Scientist: What surface does this binder cover?

Colleague: An exposed strand, the loop after it and part of a neighbouring helix on HmoA, a heme-degrading monooxygenase from Ferrimonas. All structures and binding effects here are computed, not measured.

Scientist: The target reads: MITVILEVYPTETGKGALMALASQLLELINEHPGLVSIERFQSMMDEHRLLSLSFWQSIQDVDSWHQHLKRIVAEDPHHRDLIRHYRLRICKVMLDESGDQARLSHLIES

The starting 89-residue minibinder reads: SELEELRELVEYAREKLEELHERALREAGLKGPPIRFVDSILNPTPEDLLKMIENLIRMMAELVGDPEARREARRVARRAREIRRRVYR

A model of the two together, with the target as the first chain:
Amino acid sequence: MITVILEVYPTETGKGALMALASQLLELINEHPGLVSIERFQSMMDEHRLLSLSFWQSIQDVDSWHQHLKRIVAEDPHHRDLIRHYRLRICKVMLDESGDQARLSHLIES
Amino acid sequence: SELEELRELVEYAREKLEELHERALREAGLKGPPIRFVDSILNPTPEDLLKMIENLIRMMAELVGDPEARREARRVARRAREIRRRVYR
């Protein structure tokens, strides 16, 4: 399993257009092969700081999406003016564990 | 206390903004996960909380064409001013 962490810092004037582009991309990424899940976060302390956290079955699926995304961004030169800075991290998941209150209570008591 | 009131106002504004964003996505016919509004400050000061509230108000106001978003932004702003007066009197 692969984790993709994308931090995005829109320009002051580009945030609205970036959010619109992101809305278009939601349908595409949700239908992309190998996507397990995606969440999007907006900082309350810095309104120009966005985070995308996604999980993927394979690095090949991530590569495929990344190439598709590059093509979409390149279709309109104004897309480059929307982002001041970004940081992309692609990570291998070494442990994937989940639980609920009952499992947590068991682990604490042992 | 003023700190507890500010925490409650942040939570109210955050939840309302998430609801308004989810509605905006549905009205646009878009599918996908809503945006979550988050922070990682473990012990926020009143100044930190007021900054979060100010940013949440601005993000509500950016929902163009949504009169509920504008009403909620004004409501939160009014409440924030009342609390701020007691914090900095």

Does swapping leucine 25 to glutamate and leucine 30 to valine leave predicted binding better or worse?

Colleague: Better, so this becomes the parent, the design to beat. Both leucines only graze the target. Glu25, on the binder's first helix, forms a salt bridge with target Arg40, and loop residue Val30 packs against target Ser23. Either could explain the gain.

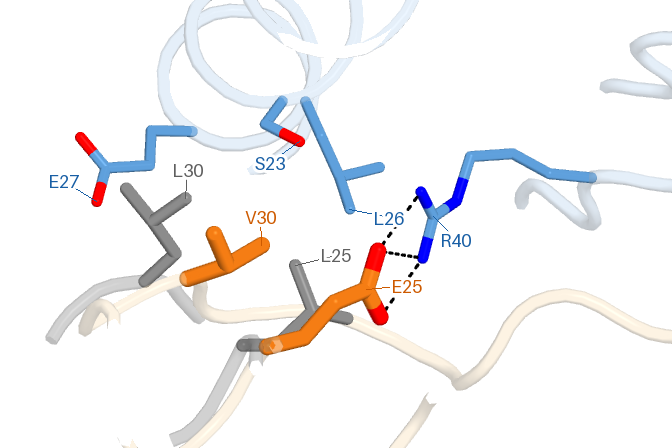
Leucine 25 to glutamate and leucine 30 to valine near target Ser23, Leu26, Glu27 and Arg40, with old side chains gray, new ones orange and target residues blue. In every panel, a dashed line is a polar contact in that particular model; a bond that most other predictions lack is treated as absent in the text.

Scientist: Do aspartate 48 to asparagine and glutamate 62 to asparagine, in the second helix, make a stronger or weaker binder?

Colleague: Neither, as predicted, so the parent stays. Position 48 loosens against target Met45. Position 62 loses a salt bridge to target Lys15 but also a like-charge encounter with target Glu47, which may cancel out.

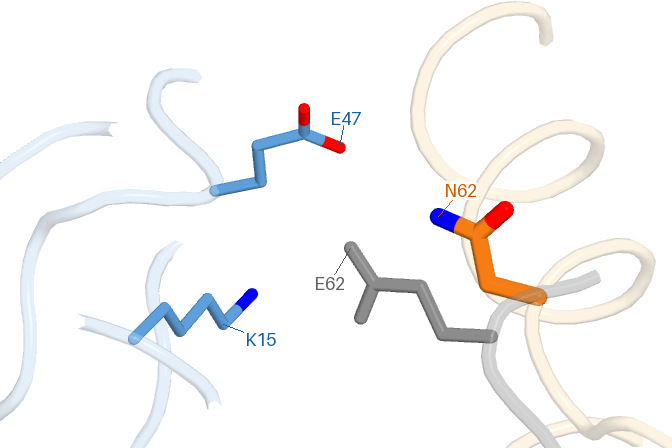
Glutamate 62 to asparagine, with target Lys15 and Glu47.

Scientist: What do proline 33 to methionine and phenylalanine 37 to methionine do to predicted affinity?

Colleague: Reduce it sharply. Met33 keeps target Ile38 and adds Leu26, but loses the loop's backbone hydrogen bond to target Arg40. Met37, on the binder's strand, still meets target Gln42 and Met44. Flexible chains may replace rigid rings poorly.

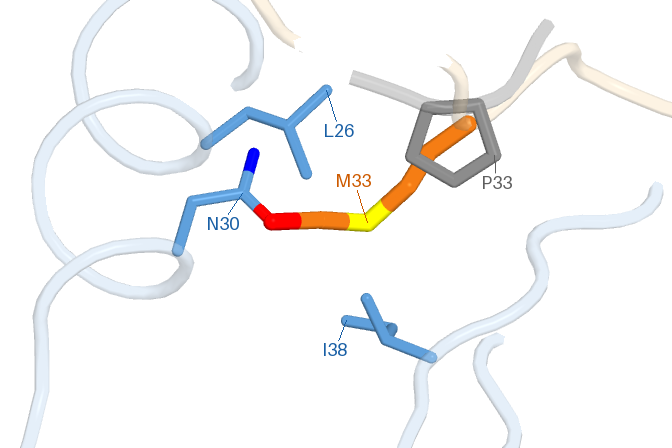
Proline 33 to methionine, with target Leu26, Asn30 and Ile38.

Scientist: With glutamate 25 to methionine and arginine 58 to leucine, is the result stronger or weaker?

Colleague: Weaker, in the prediction. Glu25 loses its salt bridge to target Arg40, and Arg58, on the second helix, loses its bridge to target Glu47. The uncharged replacements hardly reach either, suggesting charge pairing matters at one or both sites.

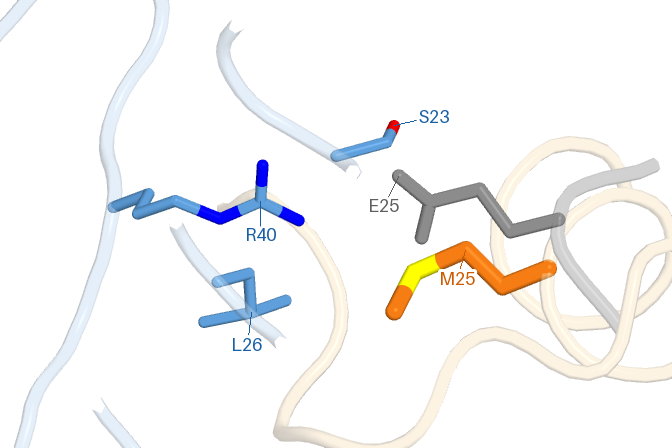
Glutamate 25 to methionine, with target Ser23, Leu26 and Arg40.

Scientist: Tell me whether isoleucine 35 to leucine with methionine 52 to isoleucine binds better or worse.

Colleague: Better, as computed, and both carry forward. Leu35, just before the binder's strand, keeps target Arg40 and Phe41 and also reaches Gln42. Ile52 packs on target Met44 and Met45, as methionine does. The hydrophobic fit may be closer, though neither swap is isolated.

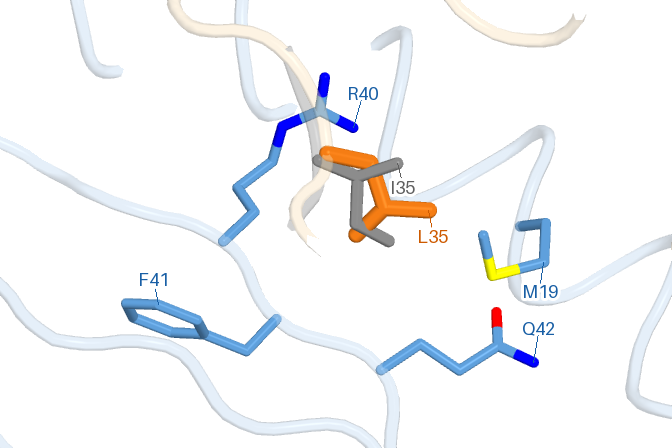
Isoleucine 35 to leucine, with target Met19, Arg40, Phe41 and Gln42.

Scientist: Which describes asparagine 55 to glutamate with arginine 58 to asparagine, stronger or weaker?

Colleague: Far weaker in the prediction, with no reliable bound arrangement. In the parent's second helix, Asn55 hydrogen-bonds to the backbone of target Met44 and Met45, while Arg58 pairs with target Glu47. Glutamate cannot donate hydrogen bonds as asparagine does, and the swaps make the binder more negative near an acidic loop, plausibly repelling it.

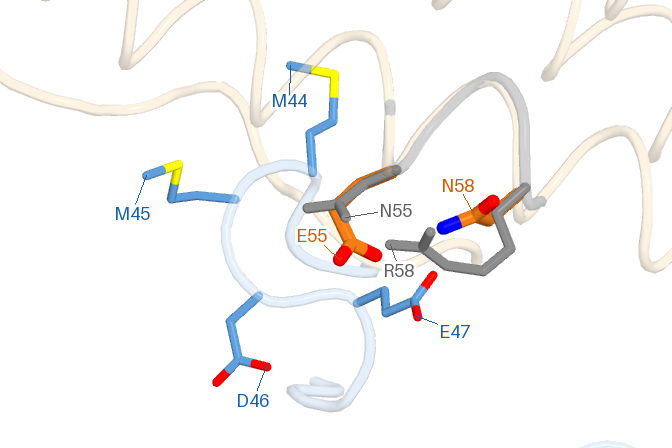
Asparagine 55 to glutamate and arginine 58 to asparagine, overlaid on the parent's pose, with target Met44, Met45, Asp46 and Glu47.

Scientist: How does isoleucine 41 to threonine affect affinity?

Colleague: It raises predicted affinity, giving a new parent. This loop position goes from packing on target Met45 to just brushing it. Binder Asn55 gains contact with target Glu47, while binder Glu62 loses its bridge to target Lys15. These shifts don't clearly explain the gain.

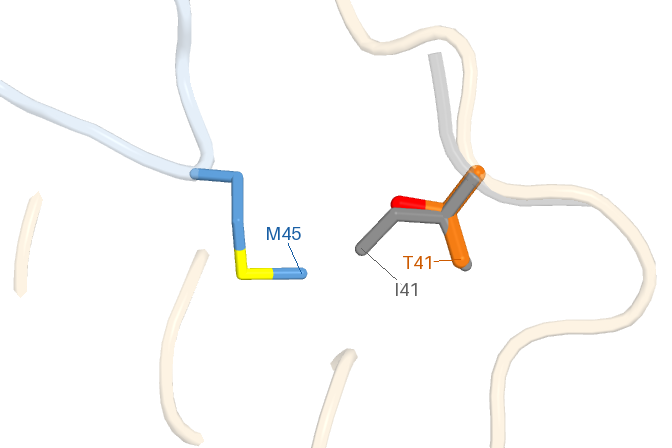
Isoleucine 41 to threonine, with target Met45.

Scientist: Would arginine 14 to glycine with aspartate 48 to phenylalanine be stronger or weaker?

Colleague: Much weaker, as modelled, and its placement is uncertain. In the parent, Arg14 rests on target Met44 and Asp48 on target Met45. Glycine removes a side chain and may destabilize the first helix, while phenylalanine may crowd the target's loop.

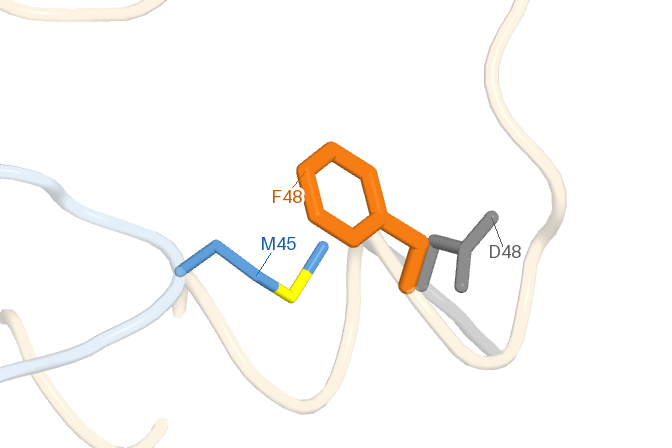
Aspartate 48 to phenylalanine, overlaid on the parent's pose, with target Met45.

Scientist: Does aspartate 39 to valine leave binding better or worse?

Colleague: Worse, by prediction. Asp39, just after the binder's strand, packs against target Met44, whereas valine scarcely reaches it. Aspartate may also help shape this loop.

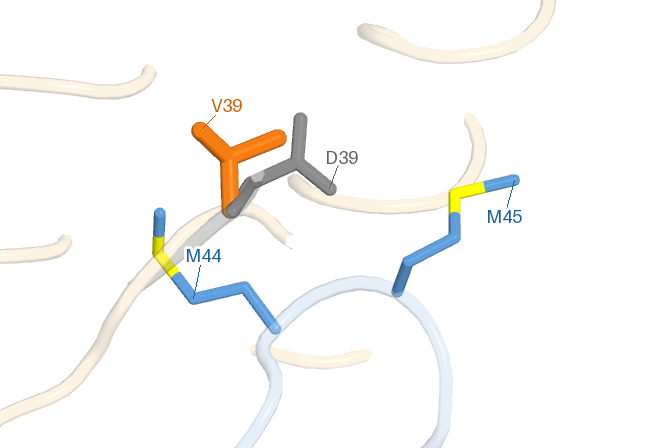
Aspartate 39 to valine, with target Met44 and Met45.

Scientist: Is the lysine 31 to proline variant stronger or weaker?

Colleague: Neither in the prediction, so it isn't kept. Proline settles against target Leu26, Glu27 and Asn30, which the loop's lysine only skims. But binder Pro33 loses target Ile38 and binder Asn55 loses target Glu47, perhaps offsetting that.

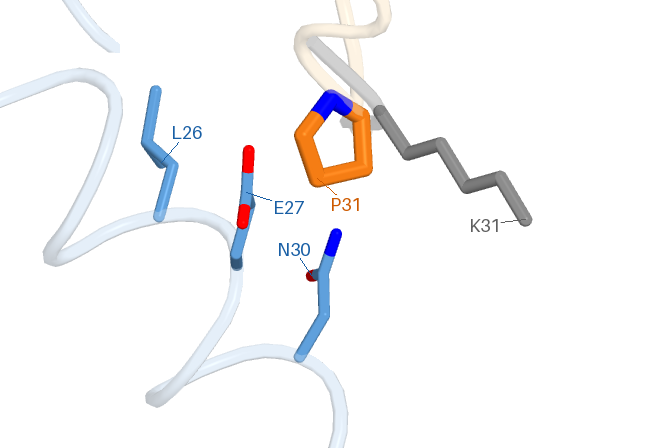
Lysine 31 to proline, with target Leu26, Glu27 and Asn30.

Scientist: What do leucine 35 to valine and aspartate 39 to methionine do to affinity?

Colleague: Lower it, as computed. The shorter Val35 misses target Gln42, and binder Met59 shifts from there to target Glu47. Met39 still packs on target Met44. Lost reach, the missing aspartate or both could be responsible.

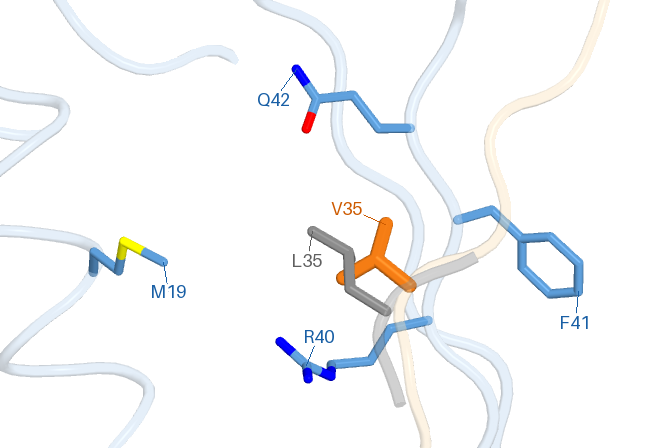
Leucine 35 to valine, with target Met19, Arg40, Phe41 and Gln42.

Scientist: Would lysine 31 to proline with leucine 42 to proline be stronger or weaker?

Colleague: Predicted binding is comparable, and the parent stands. Pro31 now packs only on target Glu27, and loop position 42 makes no lasting contact either way. Both sites seem peripheral.

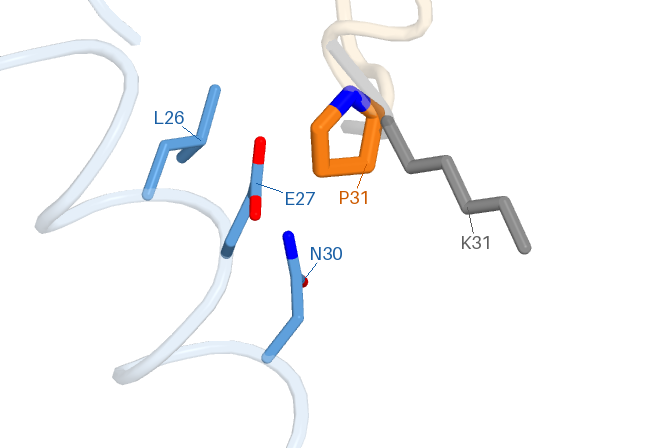
Lysine 31 to proline, with target Leu26, Glu27 and Asn30.

Scientist: Tell me whether phenylalanine 37 to valine binds better or worse.

Colleague: Worse, in the model. The ring spans target Gln42 and Met44, while valine reaches only Met44. Since methionine reaches both yet also belongs to a weaker variant, the broad, flat shape may matter.

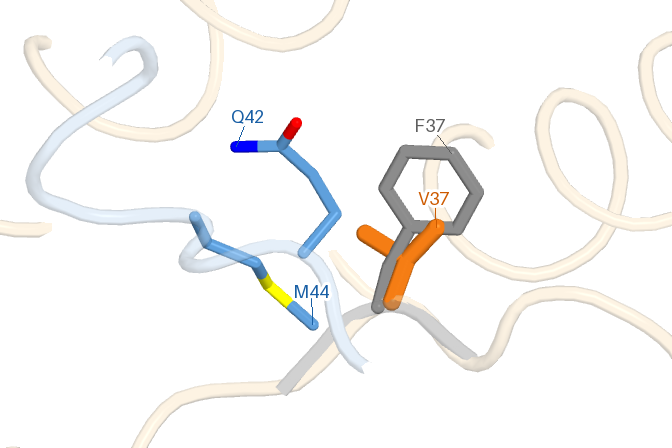
Phenylalanine 37 to valine, with target Gln42 and Met44.

Scientist: Which describes leucine 35 to glutamate with aspartate 39 to serine, stronger or weaker?

Colleague: A weaker predicted binder. Glu35 gains a salt bridge to target Arg40 but loses packing on target Phe41, and Ser39 hardly meets target Met44. The new charge pair apparently cannot offset the losses.

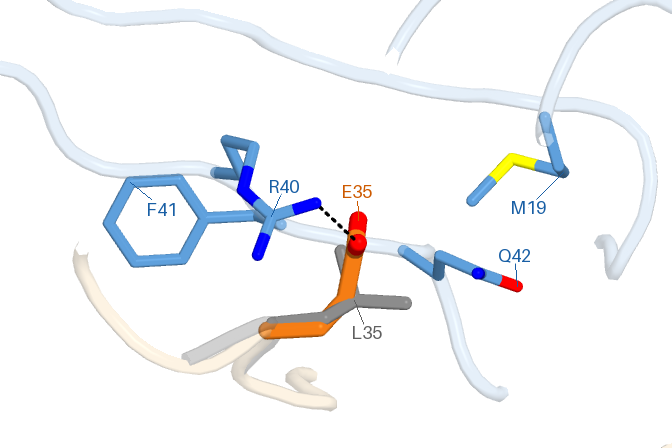
Leucine 35 to glutamate, with target Met19, Arg40, Phe41 and Gln42.

Scientist: What does valine 87 to isoleucine do to affinity?

Colleague: Leaves predicted affinity about level, so the parent stays. This third-helix position has no steady contact with the target before or after.

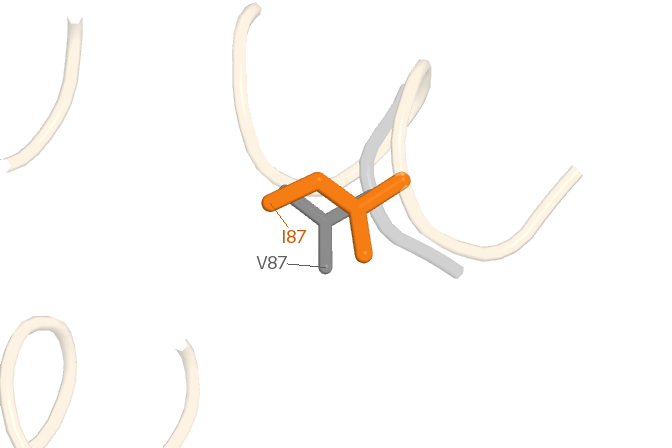
Valine 87 to isoleucine, with no target residue near enough to draw.

Scientist: Would arginine 36 to alanine be stronger or weaker?

Colleague: Far weaker, as predicted. Alanine keeps the strand's backbone hydrogen bonds to target Arg40 and Gln42, and its contact with target Phe41. It loses the salt bridge to target Glu39, the likeliest cause, and binder Pro33 also slips off target Ile38.

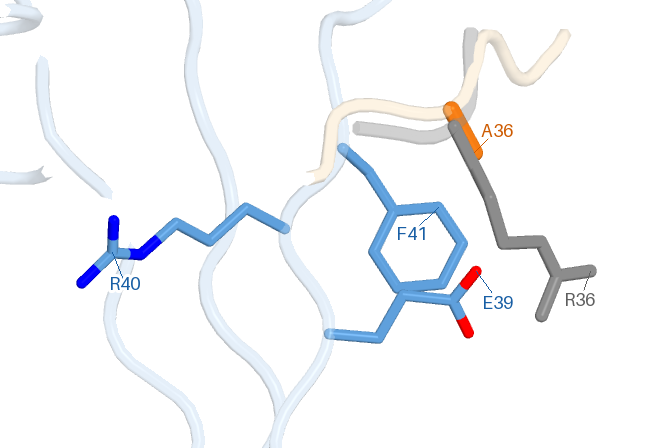
Arginine 36 to alanine, with target Glu39, Arg40 and Phe41.

Scientist: Do aspartate 48 to tyrosine and asparagine 55 to tyrosine leave binding better or worse?

Colleague: Much worse in the prediction, with no dependable pose. The parent's Asp48 lies against target Met45, and its Asn55 hydrogen-bonds to that loop's backbone. Bulky rings may not fit there, though either swap could be responsible.

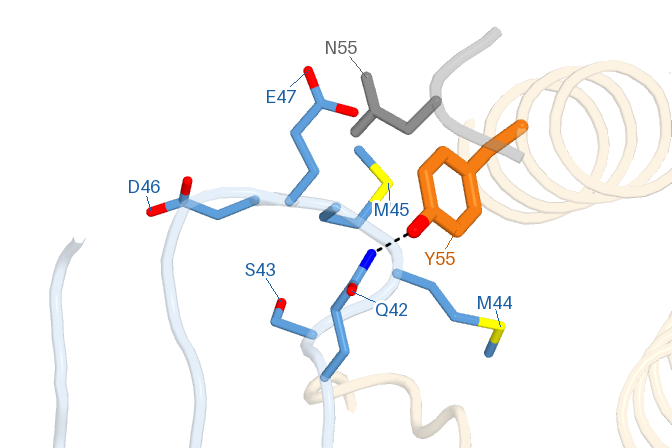
Asparagine 55 to tyrosine, overlaid on the parent's pose, with target Gln42, Ser43, Met44, Met45, Asp46 and Glu47.

Scientist: Which design is best overall?

Colleague: The parent from step seven, carrying Glu25, Val30, Leu35, Thr41 and Ile52. It is predicted to bind far better than the start, with a confidently modelled interface.

Its sequence is: SELEELRELVEYAREKLEELHERAEREAGVKGPPLRFVDSTLNPTPEDLLKIIENLIRMMAELVGDPEARREARRVARRAREIRRRVYR

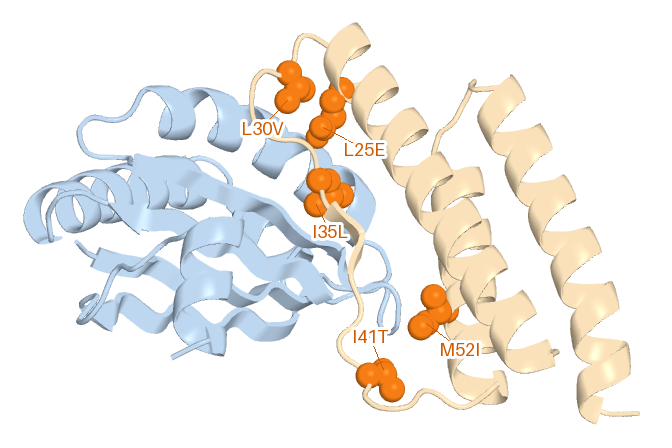
The final complex, target pale blue and binder pale orange, with side chains that differ from the start as orange spheres.

Scientist: So what does this target want from a binder?

Colleague: The predictions favor a binder strand, through Arg36 and Val38, pairing with the target's backbone at Arg40, Gln42 and Met44. They favor hydrophobic cover, with binder Leu35 on target Phe41, and binder Phe37, Ile52 and Leu56 around target Met44. Binder Asn55 supplies hydrogen bonds to the target's loop, while binder Pro33 and Asp39 seem worth keeping.

They also favor opposite charges: binder Arg36 against target Glu39 has the clearest support, followed by binder Glu25 against target Arg40 and binder Arg58 against target Glu47. On the binder, they disfavor shrinking positions 36 or 37 and, less certainly because those swaps come in pairs, shortening or charging position 35, placing rings at 48 or 55, and adding negative charge near the target's acidic loop.